Side-chain swaps in a minibinder against a stress-response A/B barrel protein

Target, a stress-response A/B barrel domain-containing protein from leotiomyceta: MPVYHIVLFRLKEGVTPAQLSAFSETAKGMVGKIPGLISLECGKPLPICLPRAHGFDMGLVAVLEKSDTVATYAIHPAHLEVHKLREELCDETLAYDLEF

Starting binder, 84 residues: SRADRLLARFAAVAERAGLEYLAVAVAPDGPALNVYIFLADDMTDDVPRGTFVQRLDRPPTDGEILAILERAARELEAMRRRRQ

The predicted pose of the binder on its target:
Amino acid sequence: MPVYHIVLFRLKEGVTPAQLSAFSETAKGMVGKIPGLISLECGKPLPICLPRAHGFDMGLVAVLEKSDTVATYAIHPAHLEVHKLREELCDETLAYDLEF
Amino acid sequence: SRADRLLARFAAVAERAGLEYLAVAVAPDGPALNVYIFLADDMTDDVPRGTFVQRLDRPPTDGEILAILERAARELEAMRRRRQ
Repeated sequence: MPVYHIVLFRLKEGVTPAQLSAFSETAKGMVGKIPGLISLECGKPLPICLPRAHGFDMGLVAVLEKSDTVATYAIHPAHLEVHKLREELCDETLAYDLEF
Repeated sequence: SRADRLLARFAAVAERAGLEYLAVAVAPDGPALNVYIFLADDMTDDVPRGTFVQRLDRPPTDGEILAILERAARELEAMRRRRQ
């Protein structure tokens, strides 16, 4: 069964649109490098969601081929590069995987 | 693929042994396969805090798979304890 890998982020003070754009492009660039990573999108919450978003002001959804891909994704060097950027830009993340 | 088949075997042995809390990935390294194992509940976000790696130059038996999983569990728990 395929998997949605869902990550919500709380951004640090002072993160710029250019930094977010670079993060987004690096994250999308994992598609084609990580076996079983089918697609990935990231972006900001719709403004109507903000009052109940609990401070999460960026999100990412990846489609993984199967549950086994979660571990492959987690340890892959391309993902570790994105993780370094996440540590620079984010105070907190919430990660969630679900089968569909 | 060879990696997918080996991963499926690791998963089956782990399930039978009550070791499903171990996450497993398998990747080719030339003619060999590398098996990566980590504690599913010991992560920073979606990156493992500790990883056990086993290189396999030939197909393992199910008994060898179990031994690898048990050794990984012990080493990963020891790594976690040292961080506390």

The site is largely helical. The binder's first two strands lie against target Ala71, Thr72 and Ile75, and its first helix meets target Lys66 and Asp68. A binder loop, Asp45 to Pro48, reaches the target's helical residues from Ala74 to Arg86 and its strand residues His5 and Thr93.

All structures and binding outcomes here are computed predictions, and none comes from an assay. Each mutant is built on and compared with the incumbent, the best design up to that point.

1. Problem: What does Ala11Lys, in the binder's first helix, do to the ranking? Solution: The mutant ranks better and becomes the incumbent. Ala11 has no consistent contact with the target, whereas the longer, positively charged lysine forms a salt bridge with target Asp68. Pairing with this acidic side chain probably accounts for the gain.

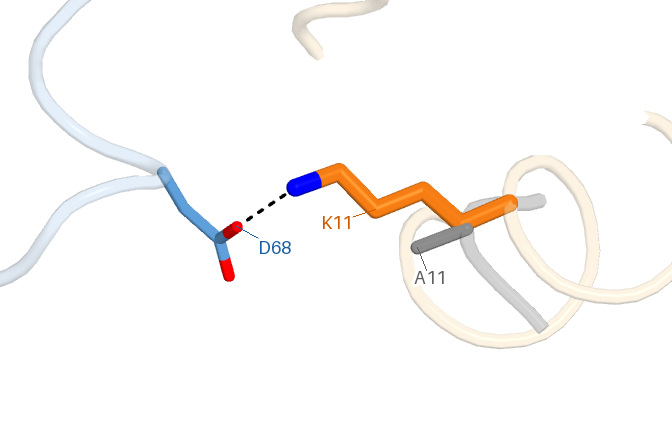
Ala11Lys beside target Asp68, with the old side chain in gray, the new one in orange and target residues in blue. Only one of the repeated predictions is pictured each time, with dashes for its possible hydrogen bonds; the text goes by what most predictions agree on, which may be fewer bonds.

2. Problem: How does Tyr36Gly, in the binder's second strand, fare? Solution: It is far less likely to bind, by the model, and is set aside. Tyr36 rests against target Ile75, and glycine has no side chain to cover that hydrophobic surface. The mutant cannot be placed reliably on the target, so lost packing and a loosened strand are only plausible causes.

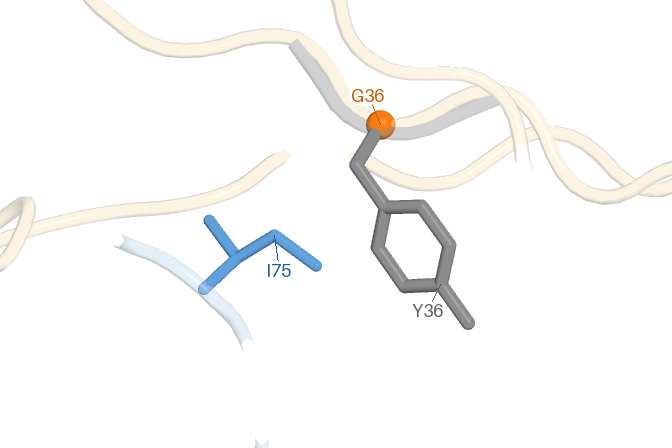
Tyr36Gly laid onto the earlier design's pose, with target Ile75.

3. Problem: Asp29Glu/Val47Ala alters the binder's first strand and its loop together. What follows? Solution: The pair ranks far worse, and neither swap is kept. Position 29 makes no lasting target contact with either side chain. Val47 touches target His79, Leu80 and His83, but alanine retains only His83, and binder Thr44 loses its own contact with His83. Thinner loop packing may contribute, although this mutant cannot separate the two swaps.

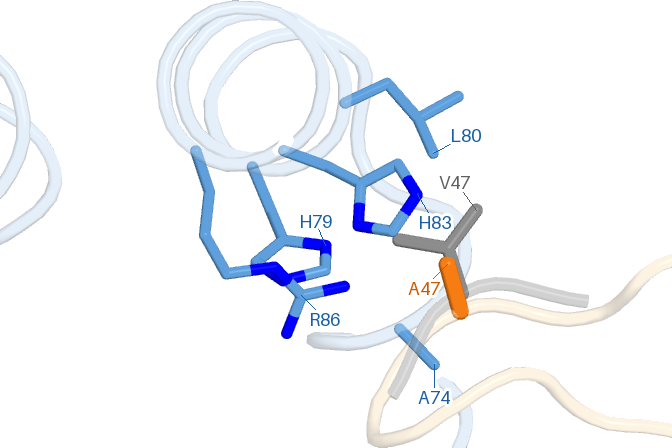
Val47Ala with target His79, Leu80 and His83.

4. Problem: What is the effect of Asp46Asn in the binder's loop? Solution: The swap is computed to be unfavorable, and Asp46 stays. Aspartate sits against target His5 and His79, hydrogen-bonds to both, and forms a salt bridge with target Arg86. Asparagine keeps only the packing against His5, and binder Thr44 leaves target His83. Since the two side chains are nearly the same size, this polar site appears to need the charge and hydrogen-bond acceptors of a carboxylate.

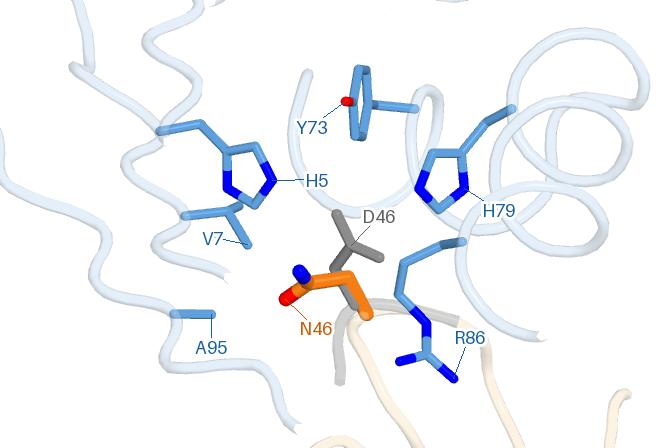
Asp46Asn among target His5, His79 and Arg86.

5. Problem: Where does Ala25Gly, in the binder's first strand, rank? Solution: It ranks far worse, so the incumbent stands. The alanine methyl meets target Ala71, while glycine only grazes Ala71 and Thr72. Binder Lys11 gains packing against target Asp68, but binder Thr44 and Asp45 lose theirs against target His83 and Thr93, respectively. The methyl probably fills a small space, and glycine may also make the strand more flexible.

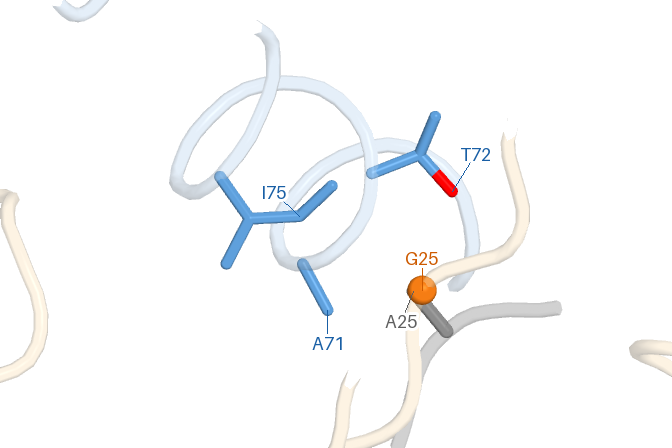
Ala25Gly opposite target Ala71, Thr72 and Ile75.

6. Problem: How does Ala27Leu, further along that strand, compare with the incumbent? Solution: By the model it is far more likely to bind, and Leu27 joins Lys11 in the new incumbent. Ala27 has no regular target partner, but leucine reaches target Pro35 and His76, both in loops. Binder Ala25 also picks up target Thr72 and Ile75, though binder Thr44 loses target His83. The larger nonpolar side chain seems to extend the buried surface and settle the strand against the target.

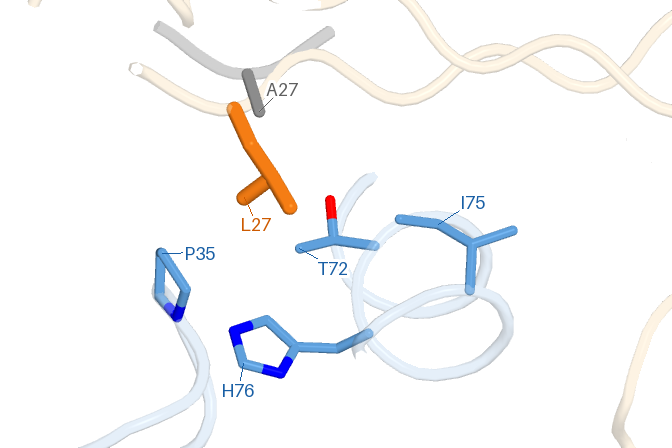
Ala27Leu with target Pro35, Thr72, Ile75 and His76.

7. Problem: What comes of Asp45His in the binder's loop? Solution: The ranking is essentially unchanged, and the swap is not adopted. Aspartate hydrogen-bonds to target Thr93. Histidine bonds to that residue's backbone and lies against both Thr93 and target Arg86. One polar arrangement apparently substitutes for another, so added contacts need not improve a design.

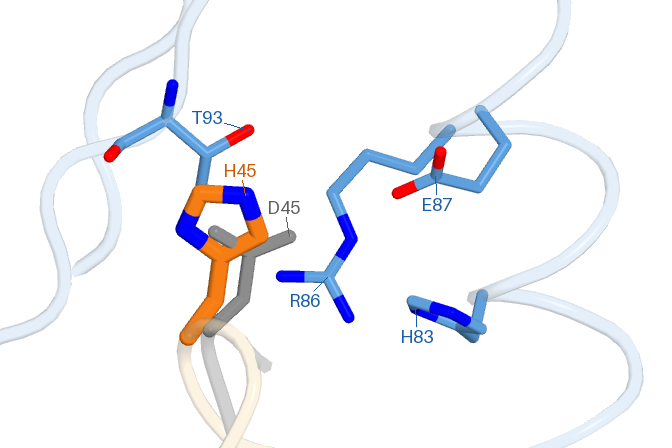
Asp45His near target Arg86 and Thr93.

8. Problem: What happens with Leu27Ser in the binder's first strand? Solution: It is computed to be strongly unfavorable, and Leu27 remains. The small, polar serine gives up leucine's contacts with target Pro35 and His76, and the salt bridge from binder Asp46 to target Arg86 also disappears. Serine and alanine both fall far behind leucine, suggesting that this position needs nonpolar reach.

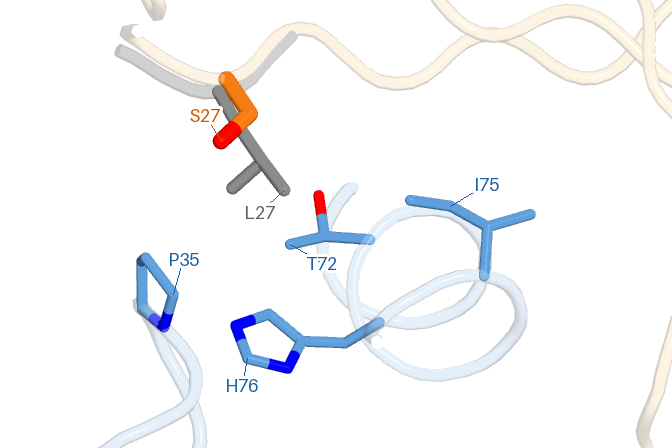
Leu27Ser facing target Pro35 and His76.

9. Problem: How does the binder loop swap Val47Ala fare alone? Solution: It ranks about level with the incumbent, which keeps Val47. Alanine loses valine's contact with target Leu80 but holds His83, which binder Thr44 now touches too. The Leu80 contact thus looks dispensable here. This does not prove that Asp29Glu caused the drop in mutant 3, because the incumbent has since acquired Leu27.

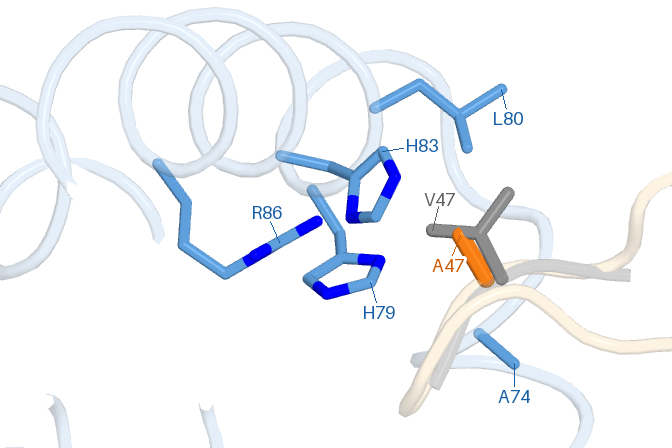
Val47Ala beside target Leu80 and His83.

10. Problem: What does Val47Trp do at the same position? Solution: The mutant ranks worse and is dropped. Tryptophan retains target Leu80 and His83 and adds Ala74, Ile75 and His79, while binder Thr44 gains target His83. These contacts do not explain the decline. Possibly the bulky ring is hard to accommodate without straining the loop.

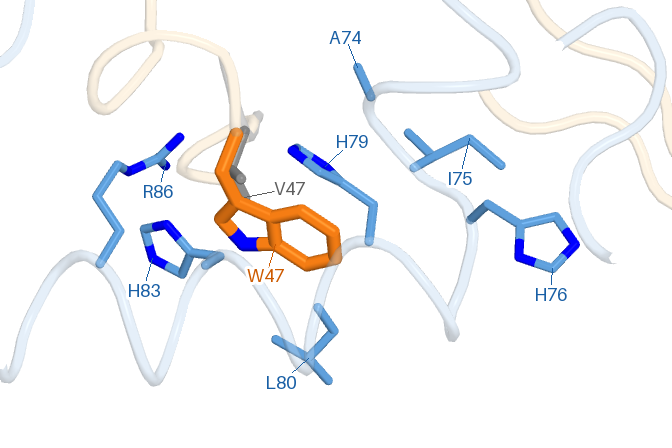
Val47Trp among target Ala74, Ile75, His79, Leu80 and His83.

11. Problem: What is predicted for Ala25Asn in the binder's first strand? Solution: This mutant is much less likely to bind, by the model, and Ala25 is retained. In the incumbent, alanine nestles against target Ala71, Thr72 and Ile75. With asparagine no trustworthy arrangement of the complex emerges. Taken with the glycine result, this suggests a tight space that suits a methyl but not a larger, polar amide.

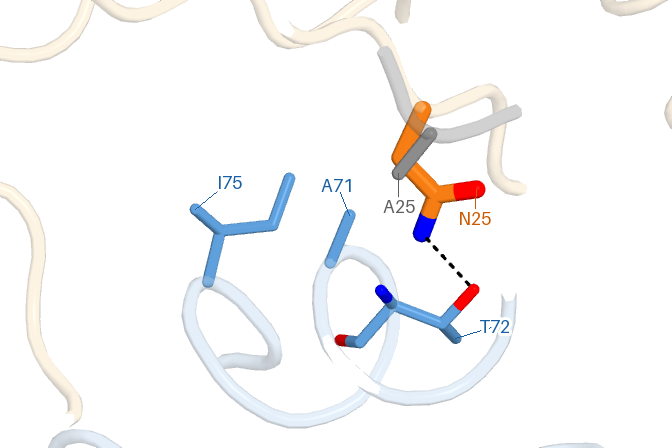
Ala25Asn with target Ala71, Thr72 and Ile75.

12. Problem: How does Asp46Lys, in the binder's loop, rank? Solution: It ranks far worse, leaving the incumbent in place. Lysine still touches target His5 and finds a salt bridge with target Asp97, while binder Asp45 gains target His83. However, the hydrogen bonds to target His5 and His79 and the bridge to Arg86 are gone. The new ion pair seems a poor replacement for that network, and a positive charge near Arg86 may be repelled.

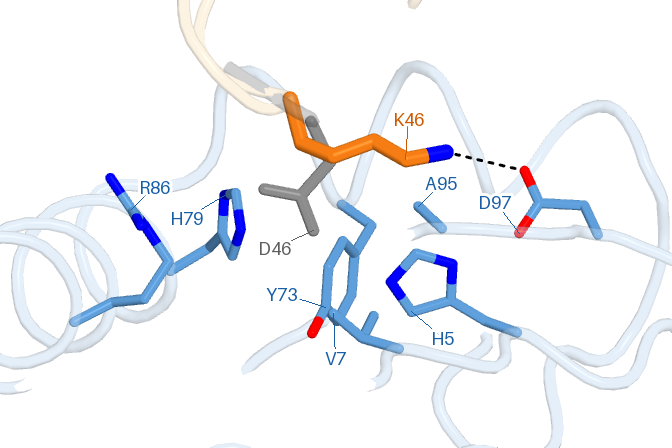
Asp46Lys with target His5, His79, Arg86 and Asp97.

13. Problem: Phe38His exchanges one ring for another in the binder's second strand. What results? Solution: The swap is computed to be highly unfavorable and is not kept. Phenylalanine covers target Ala71 and Ile75, whereas histidine meets only Ala71. A smaller, more polar ring is probably a poor match for this hydrophobic face of the helix.

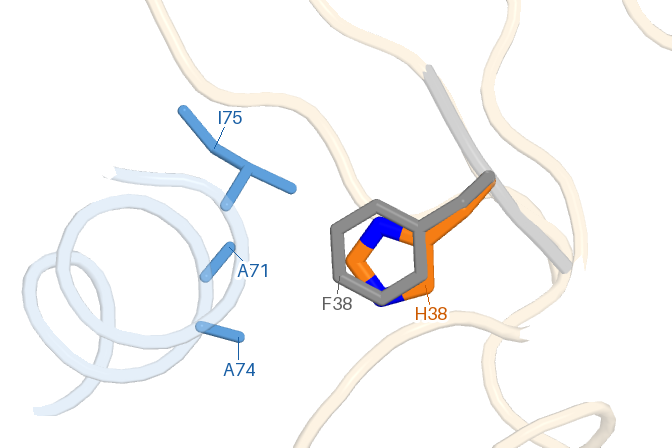
Phe38His opposite target Ala71, Ala74 and Ile75.

14. Problem: Where does Pro48Ile, in the binder's loop, leave the design? Solution: The design ranks far worse, so Pro48 stays. Both side chains contact target Ala74 and Ile75, and the one loss is between binder Val47 and target Leu80. That explains little, since mutant 9 sheds Leu80 without penalty. Proline's ring restricts the backbone and may hold the loop in a shape that fits the site.

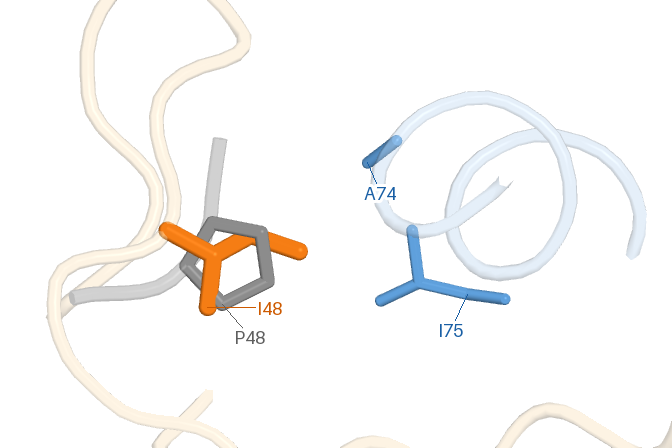
Pro48Ile beside target Ala74 and Ile75.

15. Problem: What does the charge reversal Arg55Glu do in the binder's third strand? Solution: It is computed to be roughly neutral, and the incumbent keeps Arg55. Neither side chain engages the target consistently, which probably explains why the sign of the charge matters so little.

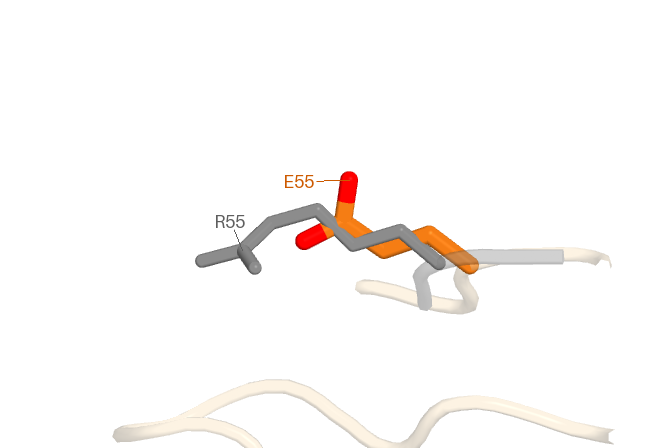
Arg55Glu, with no target residue close enough to be drawn.

16. Problem: How does Asp45Gly/Val47Ala, a double swap in the binder's loop, compare? Solution: It ranks better, and both swaps enter the incumbent. Gly45 gives up the hydrogen bond to target Thr93 and only brushes Arg86, Thr93 and Ala95. Ala47 keeps target His83 and loses Leu80. Val47Ala alone is neutral on the same incumbent, which points to Gly45 or to the combination. The contacts do not account for the gain, though glycine might let the loop relax.

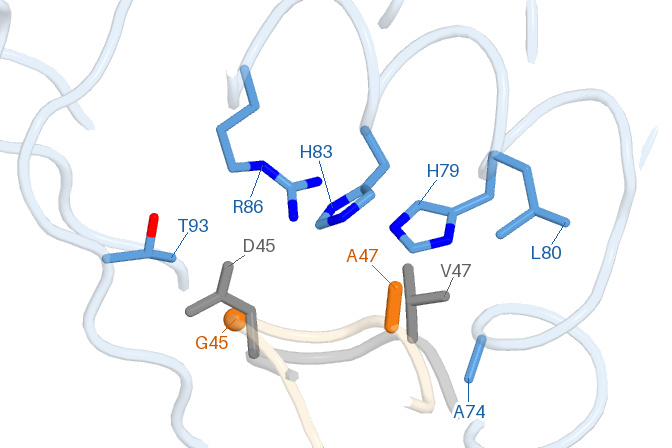
Asp45Gly/Val47Ala with target Leu80, His83, Arg86 and Thr93.

17. Problem: What is the outcome of Asp4Ile/Pro48Lys, in the binder's first helix and loop? Solution: By the model, binding is far less likely, and neither swap is carried forward. Asp4 only skims target Lys66, while Pro48 sits against target Ala74 and Ile75. The mutant has no dependable modelled placement, so its contacts are unknown. Mutant 14 makes the loss of proline a reasonable suspect, but the two swaps are not separated here.

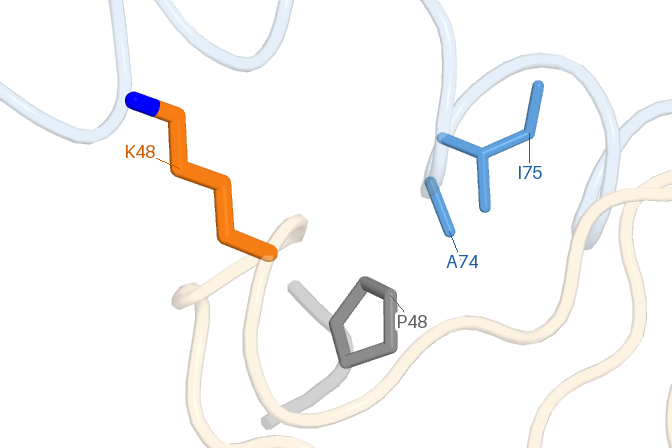
Pro48Lys laid onto the earlier design's pose, with target Ala74 and Ile75.

The best design overall is mutant 16, which carries Ala11Lys/Ala27Leu/Asp45Gly/Val47Ala. It ranks far better than the start, and its interface is predicted with confidence.

Final binder: SRADRLLARFKAVAERAGLEYLAVAVLPDGPALNVYIFLADDMTGDAPRGTFVQRLDRPPTDGEILAILERAARELEAMRRRRQ

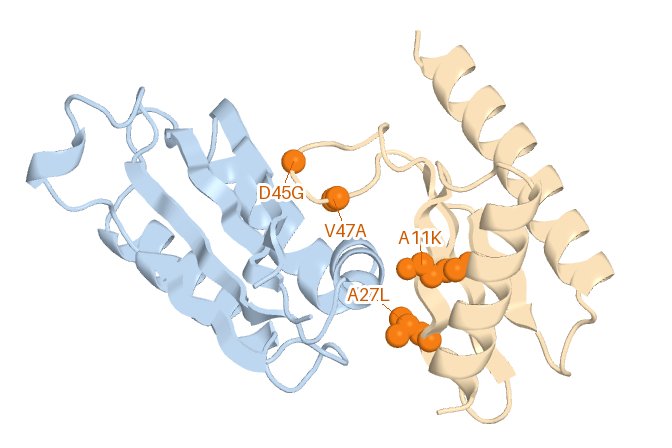
The whole final complex, with the target in pale blue, the binder in pale orange and the side chains that differ from the start as orange spheres.

The predictions favor a binder that closely covers the hydrophobic helix face around target Ala71 and Ile75. On the binder, that means a small alanine at 25, aromatic tyrosine and phenylalanine at 36 and 38, and proline at 48. Leucine at 27 extends this cover to target Pro35 and His76 and gives the largest predicted gain.

Around that core, the predictions favor matched polar groups. Binder Lys11 pairs with target Asp68, which binder Leu7 also touches. Binder Asp46 hydrogen-bonds to target His5 and His79, while its salt bridge to target Arg86 appears in only some designs and is absent from the final one. Small residues at binder positions 45 and 47 do well together, and position 55 tolerates either charge.

The swaps to avoid, by the model, are glycine at binder position 25 or 36, asparagine at 25, a short side chain at 27, histidine at 38, a neutral amide or positive charge at 46, tryptophan at 47 and replacement of Pro48. At this site, suitable size and chemistry appear to count for more than simply touching more of the target.